Shaping a nanobody against ribosomal protein bL17

Our target is bL17, a protein of the large subunit of the bacterial ribosome. The site is a mostly helical patch, with a short stretch of loop at one edge.

The target sequence: MRHKHGYRKLNRTSSHRKALLKNLAIAIINEERIETTLPKAKTLRSYVEKLVTKARVGDFNAHRAIFQYLQDKEATKKLLNEIAPKFVGVNGGYTRVIKTRLRRGDASQMAFIEFVK

The starting nanobody: QVQLQESGGGLVQAGGSLRLSCAASGTLSEFAIVGWYRQAPGKERELVAGIFIGDIEFYADSVKSRFTISRDNAKNTVYLQMNSLKPEDTAVYYCAALRPGGSGRIYWGQGTQVTVSS

Co-folded model of the target and the binder:
């Protein structure tokens, strides 16, 4: 009984975290600038920059991996054809995180994450 | 095993055109990604054009507007139309394909030589 509940909770938590990061990654690809909490922006920065690096490499496996992760045709297309080409010759530093405000209610530190180009 | 066979390479003068074909022995629509790489003497193999998941077309910057990729699933064939050819397009051109899952092994053709004289 307890181990079944533990496995369910772990699986649900992992799936929820993956869905959240995917949705944030799609959002920043589409909008090129989004606001979220500072911890989420830092986590998202690392993740999005890995996607840009894969898109710059441009081999078939990198493209398959990007689509398998994003599961979104328009975001994948924009990353490959519009965003990644802007960073030819650049190794890292594709995004920046800028602290903004404290959110009312819980005083969470908010931040923008955006592509530098 | 899937086999890929290129044809249509050759010698052409600068400004000319060639159409490459790649015939697949299996069902081409089973591949998630199909396309063309090229390798010039002394250089790394590079992706030239591809049809990716969701029918997203990709072109290297060096060939944009000059090359057009297409596929005909009924004929199990991928095409590369190459217009306004330049001497720097001289290379061996390889057809390539990747399955949607599995090991990530890329299936390669034998290659076809394209030579563009000035």
């Amino acid at each position: 009984m307890r181990h079944k509940h533990g496995y369910r909770k772990l699986n649900r938590t992992s799936s929820h975290r993956k869905a959240l990061l995917k949705n944030l990654a799609i959002a920043i690809i589409n909008e090129e600038r989004i606001e979220t909490t500072l911890p989420k922006a830092k986590t998202l920065r690392s993740y999005v920059e890995k996607l840009v690096t894969k898109a710059r490499v441009g081999d078939f496996n990198a493209h398959r991996a990007i689509f398998q992760y994003l599961q979104d045709k328009e975001a994948t297309k924009k990353l490959l054809n519009e965003i990644a080409p802007k960073f030819v010759g650049v190794n890292g530093g594709y995004t920046r995180v800028i602290k903004t405000r404290l959110r009312r209610g819980d005083a969470s530190q908010m931040a923008f994450i955006e592509f530098v180009k | 095993q899937v086999q890929l066979q290129e044809s249509g390479g050759g010698l052409v003068q600068a400004g000319g055109s060639l159409r490459l074909s790649c015939a697949a022995s299996g069902t081409l629509s089973e591949f998630a990604i199909v396309g063309w790489y090229r390798q010039a003497p002394g250089k790394e193999r590079e992706l030239v054009a591809g049809i990716f998941i969701g029918d997203i077309e990709f072109y290297a910057d060096s060939v944009k507007s000059r090359f057009t990729i297409s596929r005909d699933n009924a004929k199990n064939t991928v095409y590369l139309q190459m217009n306004s050819l330049k001497p720097e397009d001289t290379a061996v051109y390889y057809c390539a394909a990747l399955r949607p899952g599995g090991s990530g092994r890329i299936y390669w053709g034998q290659g076809t030589q394209v030579t563009v004289s000035s």

Residues are numbered sequentially along each chain, without an antibody numbering scheme. All the structures here are computer models, and every effect on binding is predicted from them rather than measured.

At the outset, the target's Phe60 sits among the binder's Ile33, Tyr37, Leu47, Phe52, Ala96 and Leu98. The backbone of the binder's CDR3 hydrogen-bonds to target Asn61, Arg64 and Gln68, while CDR2 reaches across His63, Phe67, Thr76, Lys77 and Leu80. This design is our first current lead, and each round edits the lead and is compared with it.

Round 1. G102L, in CDR3, is expected to hurt badly. The backbone of Gly102 hydrogen-bonds to the target's Arg64, but with leucine there the nanobody cannot be placed reliably. Glycine permits turns that other residues find difficult, so the loop may need that freedom or lack room for a side chain.

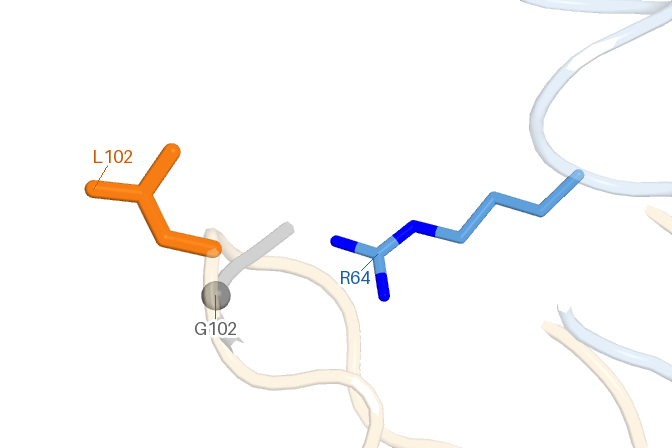
G102L beside target Arg64, with the old side chain in gray, the new one in orange and target residues in blue. Throughout, dashed lines are the polar contacts of just the one model drawn; the description keeps to bonds found in a majority of the models.

Round 2. With V34T, in CDR1, the modelled interface deteriorates. Valine and threonine both only graze the target's Phe60, but elsewhere binder Ile53 loses its packing on Arg64, and Ile56 on Thr76. A polar hydroxyl may unsettle the support beneath these loops, and we keep valine.

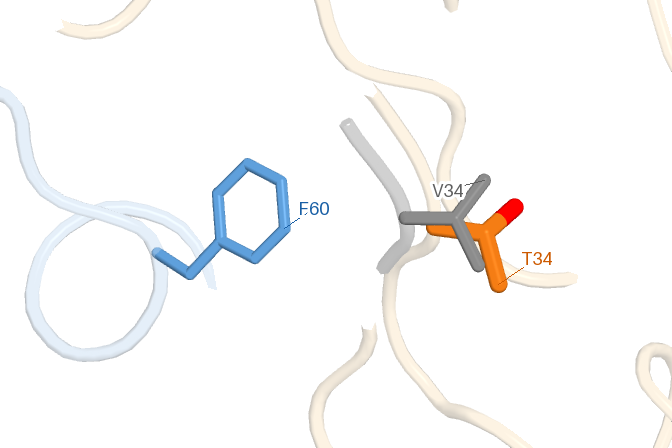
V34T and the target's Phe60.

Round 3. P100R, in CDR3, is expected to help, and it becomes the current lead. Proline's backbone hydrogen bond to target Gln68 goes, and the arginine merely brushes Arg64 and Gln68. Binder Ala32 now packs on Arg64, Phe52 trades Phe60 for Phe67, and Phe58 picks up Phe60, although Ile53 loses Arg64 and Ile56 loses Thr76. Since arginine itself contributes little contact, removing the rigid proline may let the binder settle differently.

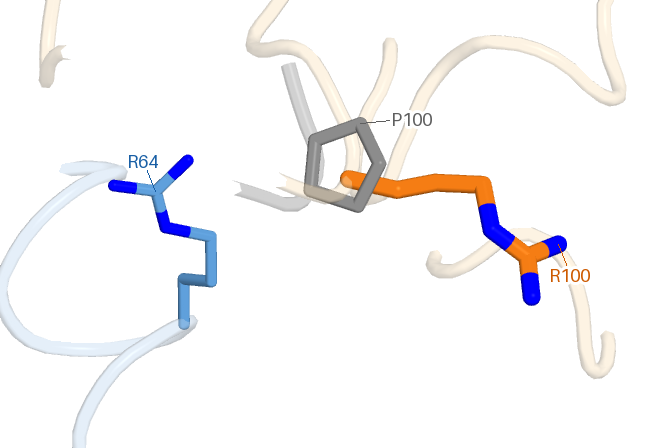
P100R near the target's Arg64.

Round 4. The modelled interface deteriorates with F52E/I106T, in CDR2 and CDR3. Phe52 lies against target His63, Phe67 and Leu80, whereas glutamate only skims that surface. Position 106 is marginal with either residue. Binder Ile56 regains Thr76, but Ile33 loses His63. The likelier cause is putting a charge on a largely hydrophobic patch, though the edits are not tested separately.

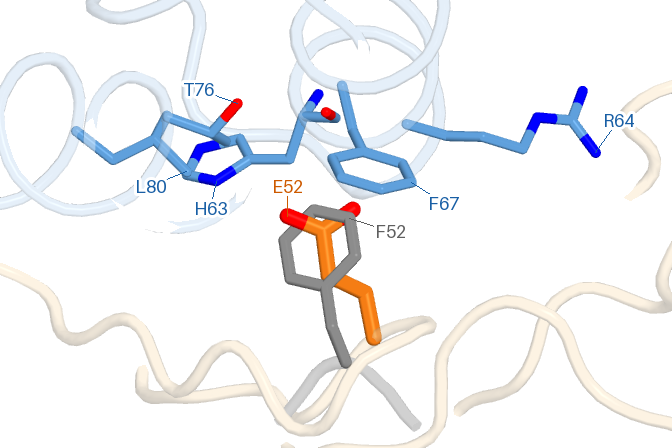
F52E among target His63, Arg64, Phe67, Thr76 and Leu80.

Round 5. G50V/R100N, in CDR2 and CDR3, is expected to hurt severely. Gly50 lies just within reach of the target's Phe60, and Arg100 is at the fringe of Arg64 and Gln68. The variant has no dependable binding arrangement. Valine may crowd the space around Phe60, but we cannot exclude a cost from the asparagine.

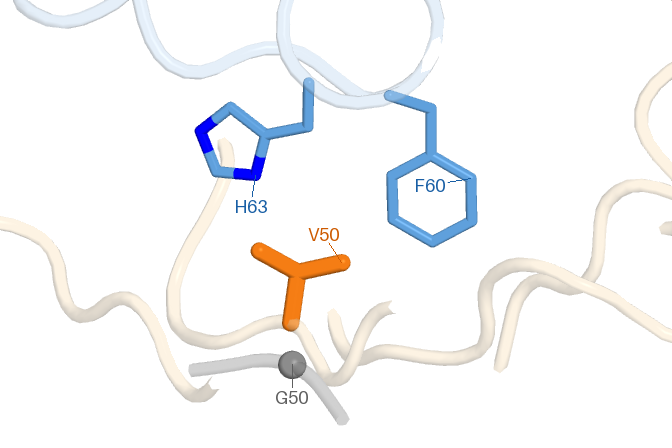
G50V with target Phe60 and His63.

Round 6. R99G, in CDR3, leaves the modelled interface about as good as before. Both residues hydrogen-bond to target Arg64 through the backbone, which suggests that the side chain is dispensable. Binder Ala32 slips off Arg64 and Ile33 off His63 without evident cost. The current lead stays.

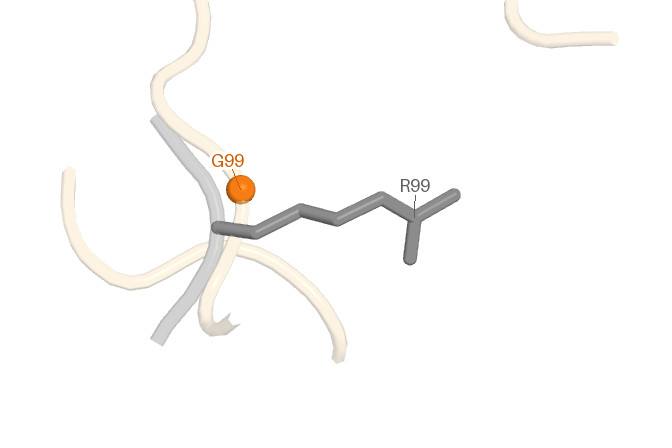
R99G, with no target residue near enough to be drawn.

Round 7. Under E57P/F58T, both in CDR2, the modelled interface deteriorates sharply. In the lead, the Glu57 backbone hydrogen-bonds to target Asn81, and Phe58 covers Phe60, His63 and Leu80. After the edits, no convincing complex emerges. Proline restricts the backbone and lacks an amide hydrogen, while threonine is too small to replace an aromatic ring, so either could be responsible.

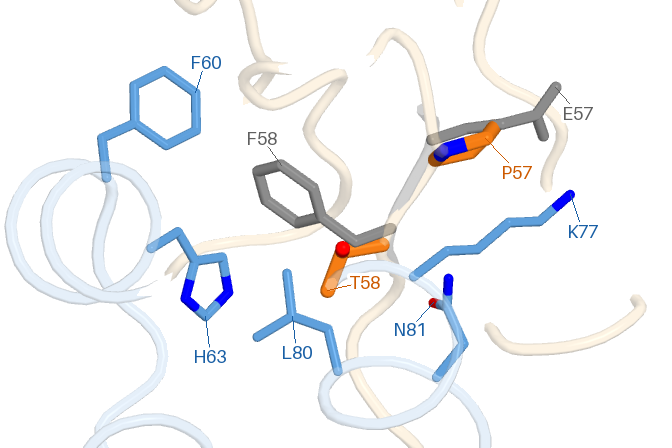
E57P/F58T laid onto the earlier design's pose, with target Phe60, His63, Lys77, Leu80 and Asn81.

Round 8. I33L/G102D, in CDR1 and CDR3, is expected to hurt a great deal. Ile33 packs on target Phe60, His63 and Arg64; leucine gives up His63, and neighbouring Ala32 loses Arg64. Asp102 makes a backbone hydrogen bond to Arg64, which the lead's glycine only brushes, but forms no salt bridge. The contacts hardly explain so large a fall. As in round 1, losing Gly102 may strain the loop, though leucine could share the blame.

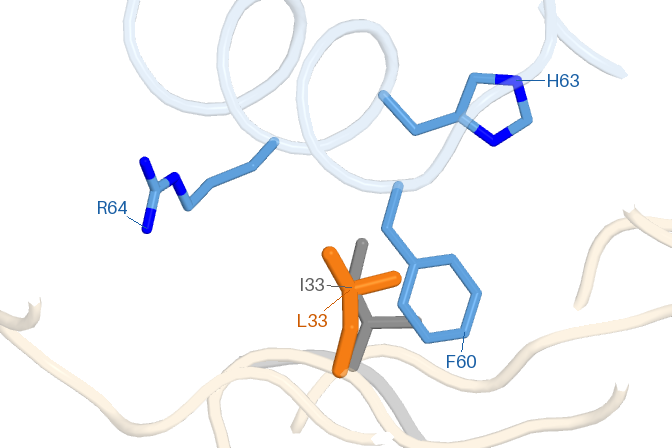
I33L against target Phe60, His63 and Arg64.

Round 9. G54A/F58Y, in CDR2, is expected to hurt. Where glycine scarcely meets target Lys73, alanine packs on Phe67 and Lys73 and makes a backbone hydrogen bond to Lys73. Tyr58, however, loses phenylalanine's packing on Phe60, His63 and Leu80, and binder Tyr59 loses its backbone bond to Asn81. Several neighbouring contacts revert to their starting pattern. The added hydroxyl probably fits poorly here, outweighing whatever alanine offers.

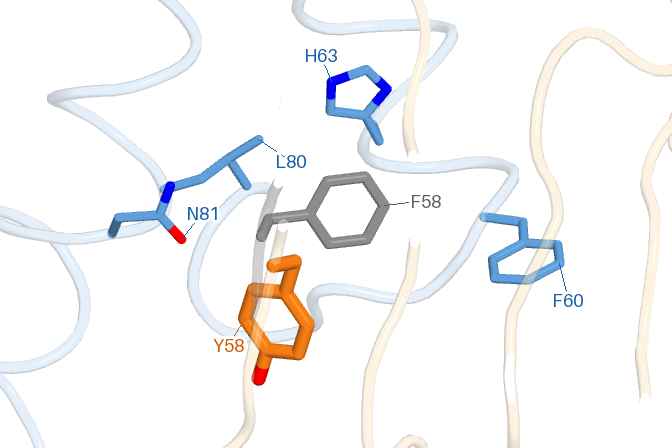
F58Y with target Phe60, His63, Leu80 and Asn81.

Round 10. The modelled interface deteriorates drastically with G35A, in CDR1. Gly35 makes only glancing contact with the target's Phe60, yet one added methyl group leaves the nanobody without a credible docking position. The likely lesson is that glycine provides the space that the target's ring occupies.

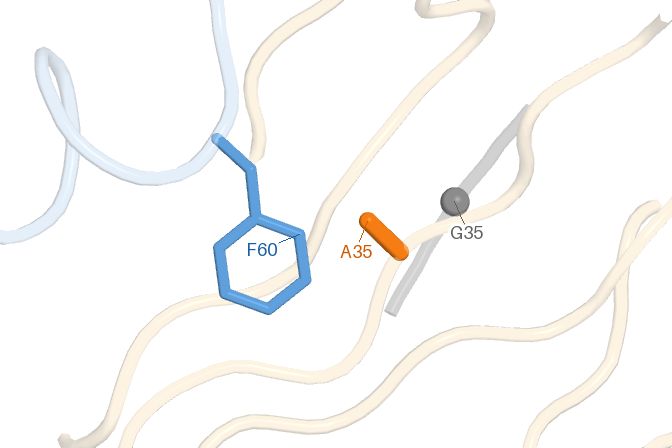
G35A next to the target's Phe60.

Round 11. With G54V/R99P, in CDR2 and CDR3, the modelled interface improves, and both edits enter the current lead. Like alanine earlier, Val54 packs on target Phe67 and Lys73 and bonds to Lys73 through its backbone, this time with Phe58 intact. Binder Ile56 also regains Thr76. Pro99 keeps the backbone bond to Arg64 that arginine made. The new contacts point to valine, whose nonpolar side chain suits an aromatic ring and the hydrocarbon stem of lysine, but this round cannot apportion credit.

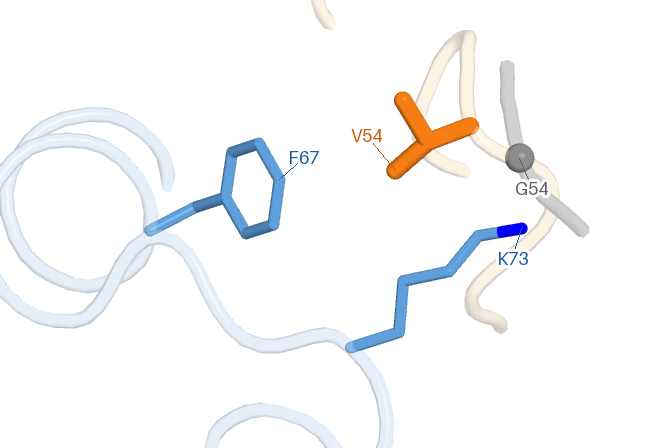
G54V beside target Phe67 and Lys73.

Round 12. G50N/F58L/Y59W/R100K, three edits in CDR2 and one in CDR3, is expected to hurt heavily. Asn50 packs on target Phe60 and hydrogen-bonds to His63. Trp59 adds packing to the existing backbone bond with Asn81, and Lys100 gains a backbone bond to Arg64. But Leu58 no longer reaches Phe60, framework Tyr37 loses its hydrogen bond to the Phe60 backbone, and framework Leu47 leaves Gly58 and His63. Filling position 50 while shrinking 58 may disturb how Phe60 is seated, at a cost that the new contacts do not repay.

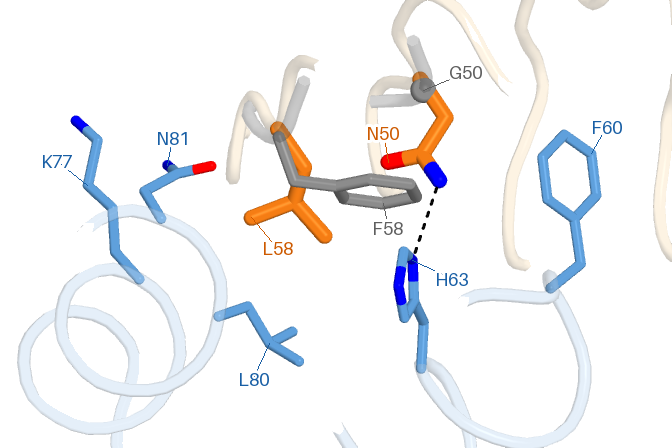
G50N/F58L with target Phe60, His63, Lys77, Leu80 and Asn81.

Round 13. For F52Y/I56L/A96H/G101N, spread over CDR2 and CDR3, the modelled interface deteriorates markedly. In the lead, Phe52 and Ile56 together cover target His63, Phe67, Lys73, Thr76, Lys77 and Leu80, Ala96 packs on Phe60, and Gly101 skirts Arg64. The variant's placement is too uncertain for us to read its contacts. A bulky histidine beside Phe60 is one plausible cause among four.

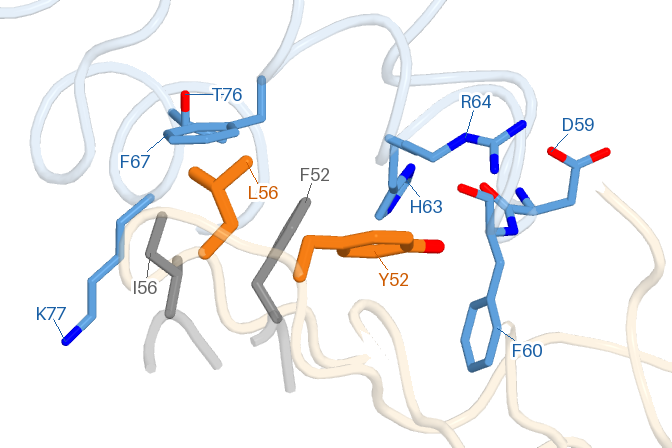
F52Y/I56L laid onto the earlier design's pose, with target residues including Phe60, His63, Phe67, Thr76 and Lys77.

Round 14. S29D/E30D/A32D/I56V, in CDR1 and CDR2, is expected to help, and all four edits pass into the current lead. Asp32 keeps alanine's packing on target Arg64 and adds a salt bridge, while binder Phe52 gains packing on the same arginine. Positions 29 and 30 have no stable contact before or after. The smaller Val56 retains Lys73 and Lys77 but releases Phe67 and Thr76. The salt bridge is the most natural explanation, perhaps aided by extra negative charge near a basic target, though no variant isolates it.

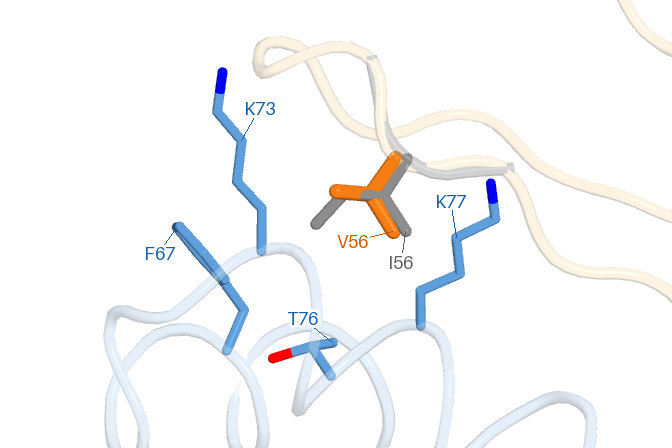
I56V with target Phe67, Lys73, Thr76 and Lys77.

Round 15. V34L/G104A, in CDR1 and CDR3, is expected to make little difference, and the lead is unchanged. Leu34 grazes the target's Phe60 just as valine does, Ala104 preserves the backbone bond to Asn61, and binder Ser103 gains one to Arg64. Set beside round 2, this suggests that position 34 prefers a nonpolar residue, with some latitude in size.

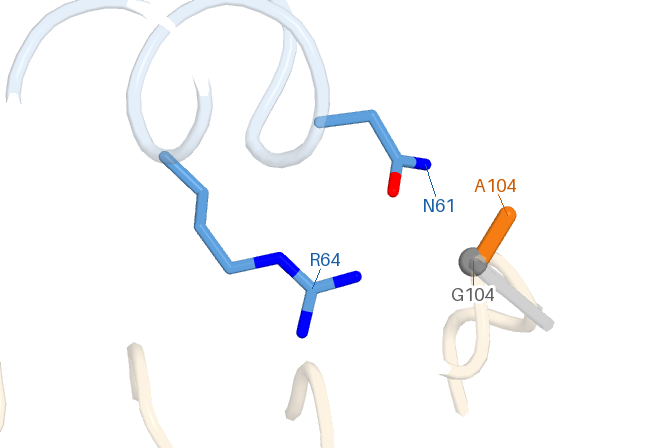
G104A near target Asn61 and Arg64.

Round 16. With P99R, restoring the original CDR3 residue, the modelled interface holds steady, and we keep proline. The backbone bond to target Arg64 persists, and binder Leu47 adds packing on Asp59. Position 99 thus accepts very different side chains, which supports Val54 as the source of the gain in round 11.

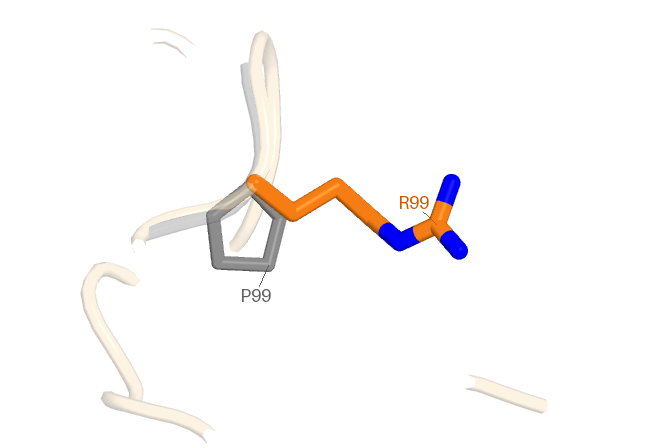
P99R, with no target residue close enough to appear.

The best design overall is the one from round 14, carrying S29D/E30D/A32D/G54V/I56V/R99P/P100R. Its interface is modelled with confidence, and it is predicted to bind far better than the starting nanobody.

Its sequence: QVQLQESGGGLVQAGGSLRLSCAASGTLDDFDIVGWYRQAPGKERELVAGIFIVDVEFYADSVKSRFTISRDNAKNTVYLQMNSLKPEDTAVYYCAALPRGGSGRIYWGQGTQVTVSS

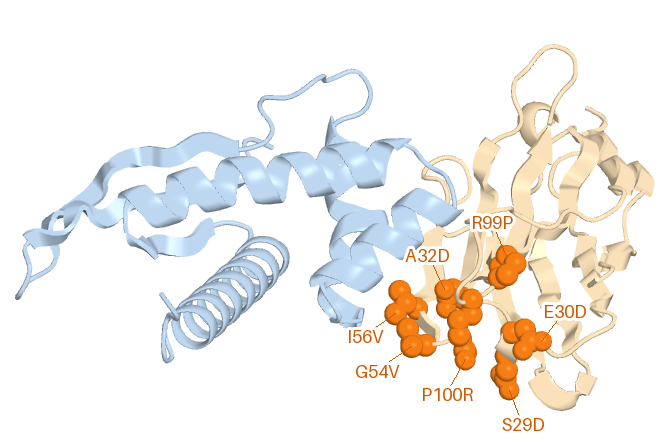
The final complex, with the target in pale blue, the binder in pale orange and the side chains that differ from the start as orange spheres.

So what does this target want? The predictions favor a snug, mostly hydrophobic pocket for its Phe60, lined by the binder's Ile33, Tyr37, Leu47, Phe58, Ala96 and Leu98, with glycine leaving room at 35 and probably at 50. They favor phenylalanines at binder positions 52 and 58 over the target's His63 and Leu80, and a small nonpolar residue at 54 against Phe67 and Lys73.

Around that core, the favored design offers Asp32 to the target's Arg64 and uses backbone hydrogen bonds to hold Asn61, Arg64 and Asn81. Binder position 99 is permissive, arginine is preferred to proline at 100, and glycine is the safest choice at 102. The predictions argue against crowding Phe60, making position 34 polar, or replacing either CDR2 phenylalanine with something smaller or more polar, although the evidence on those two rings comes only from combined edits.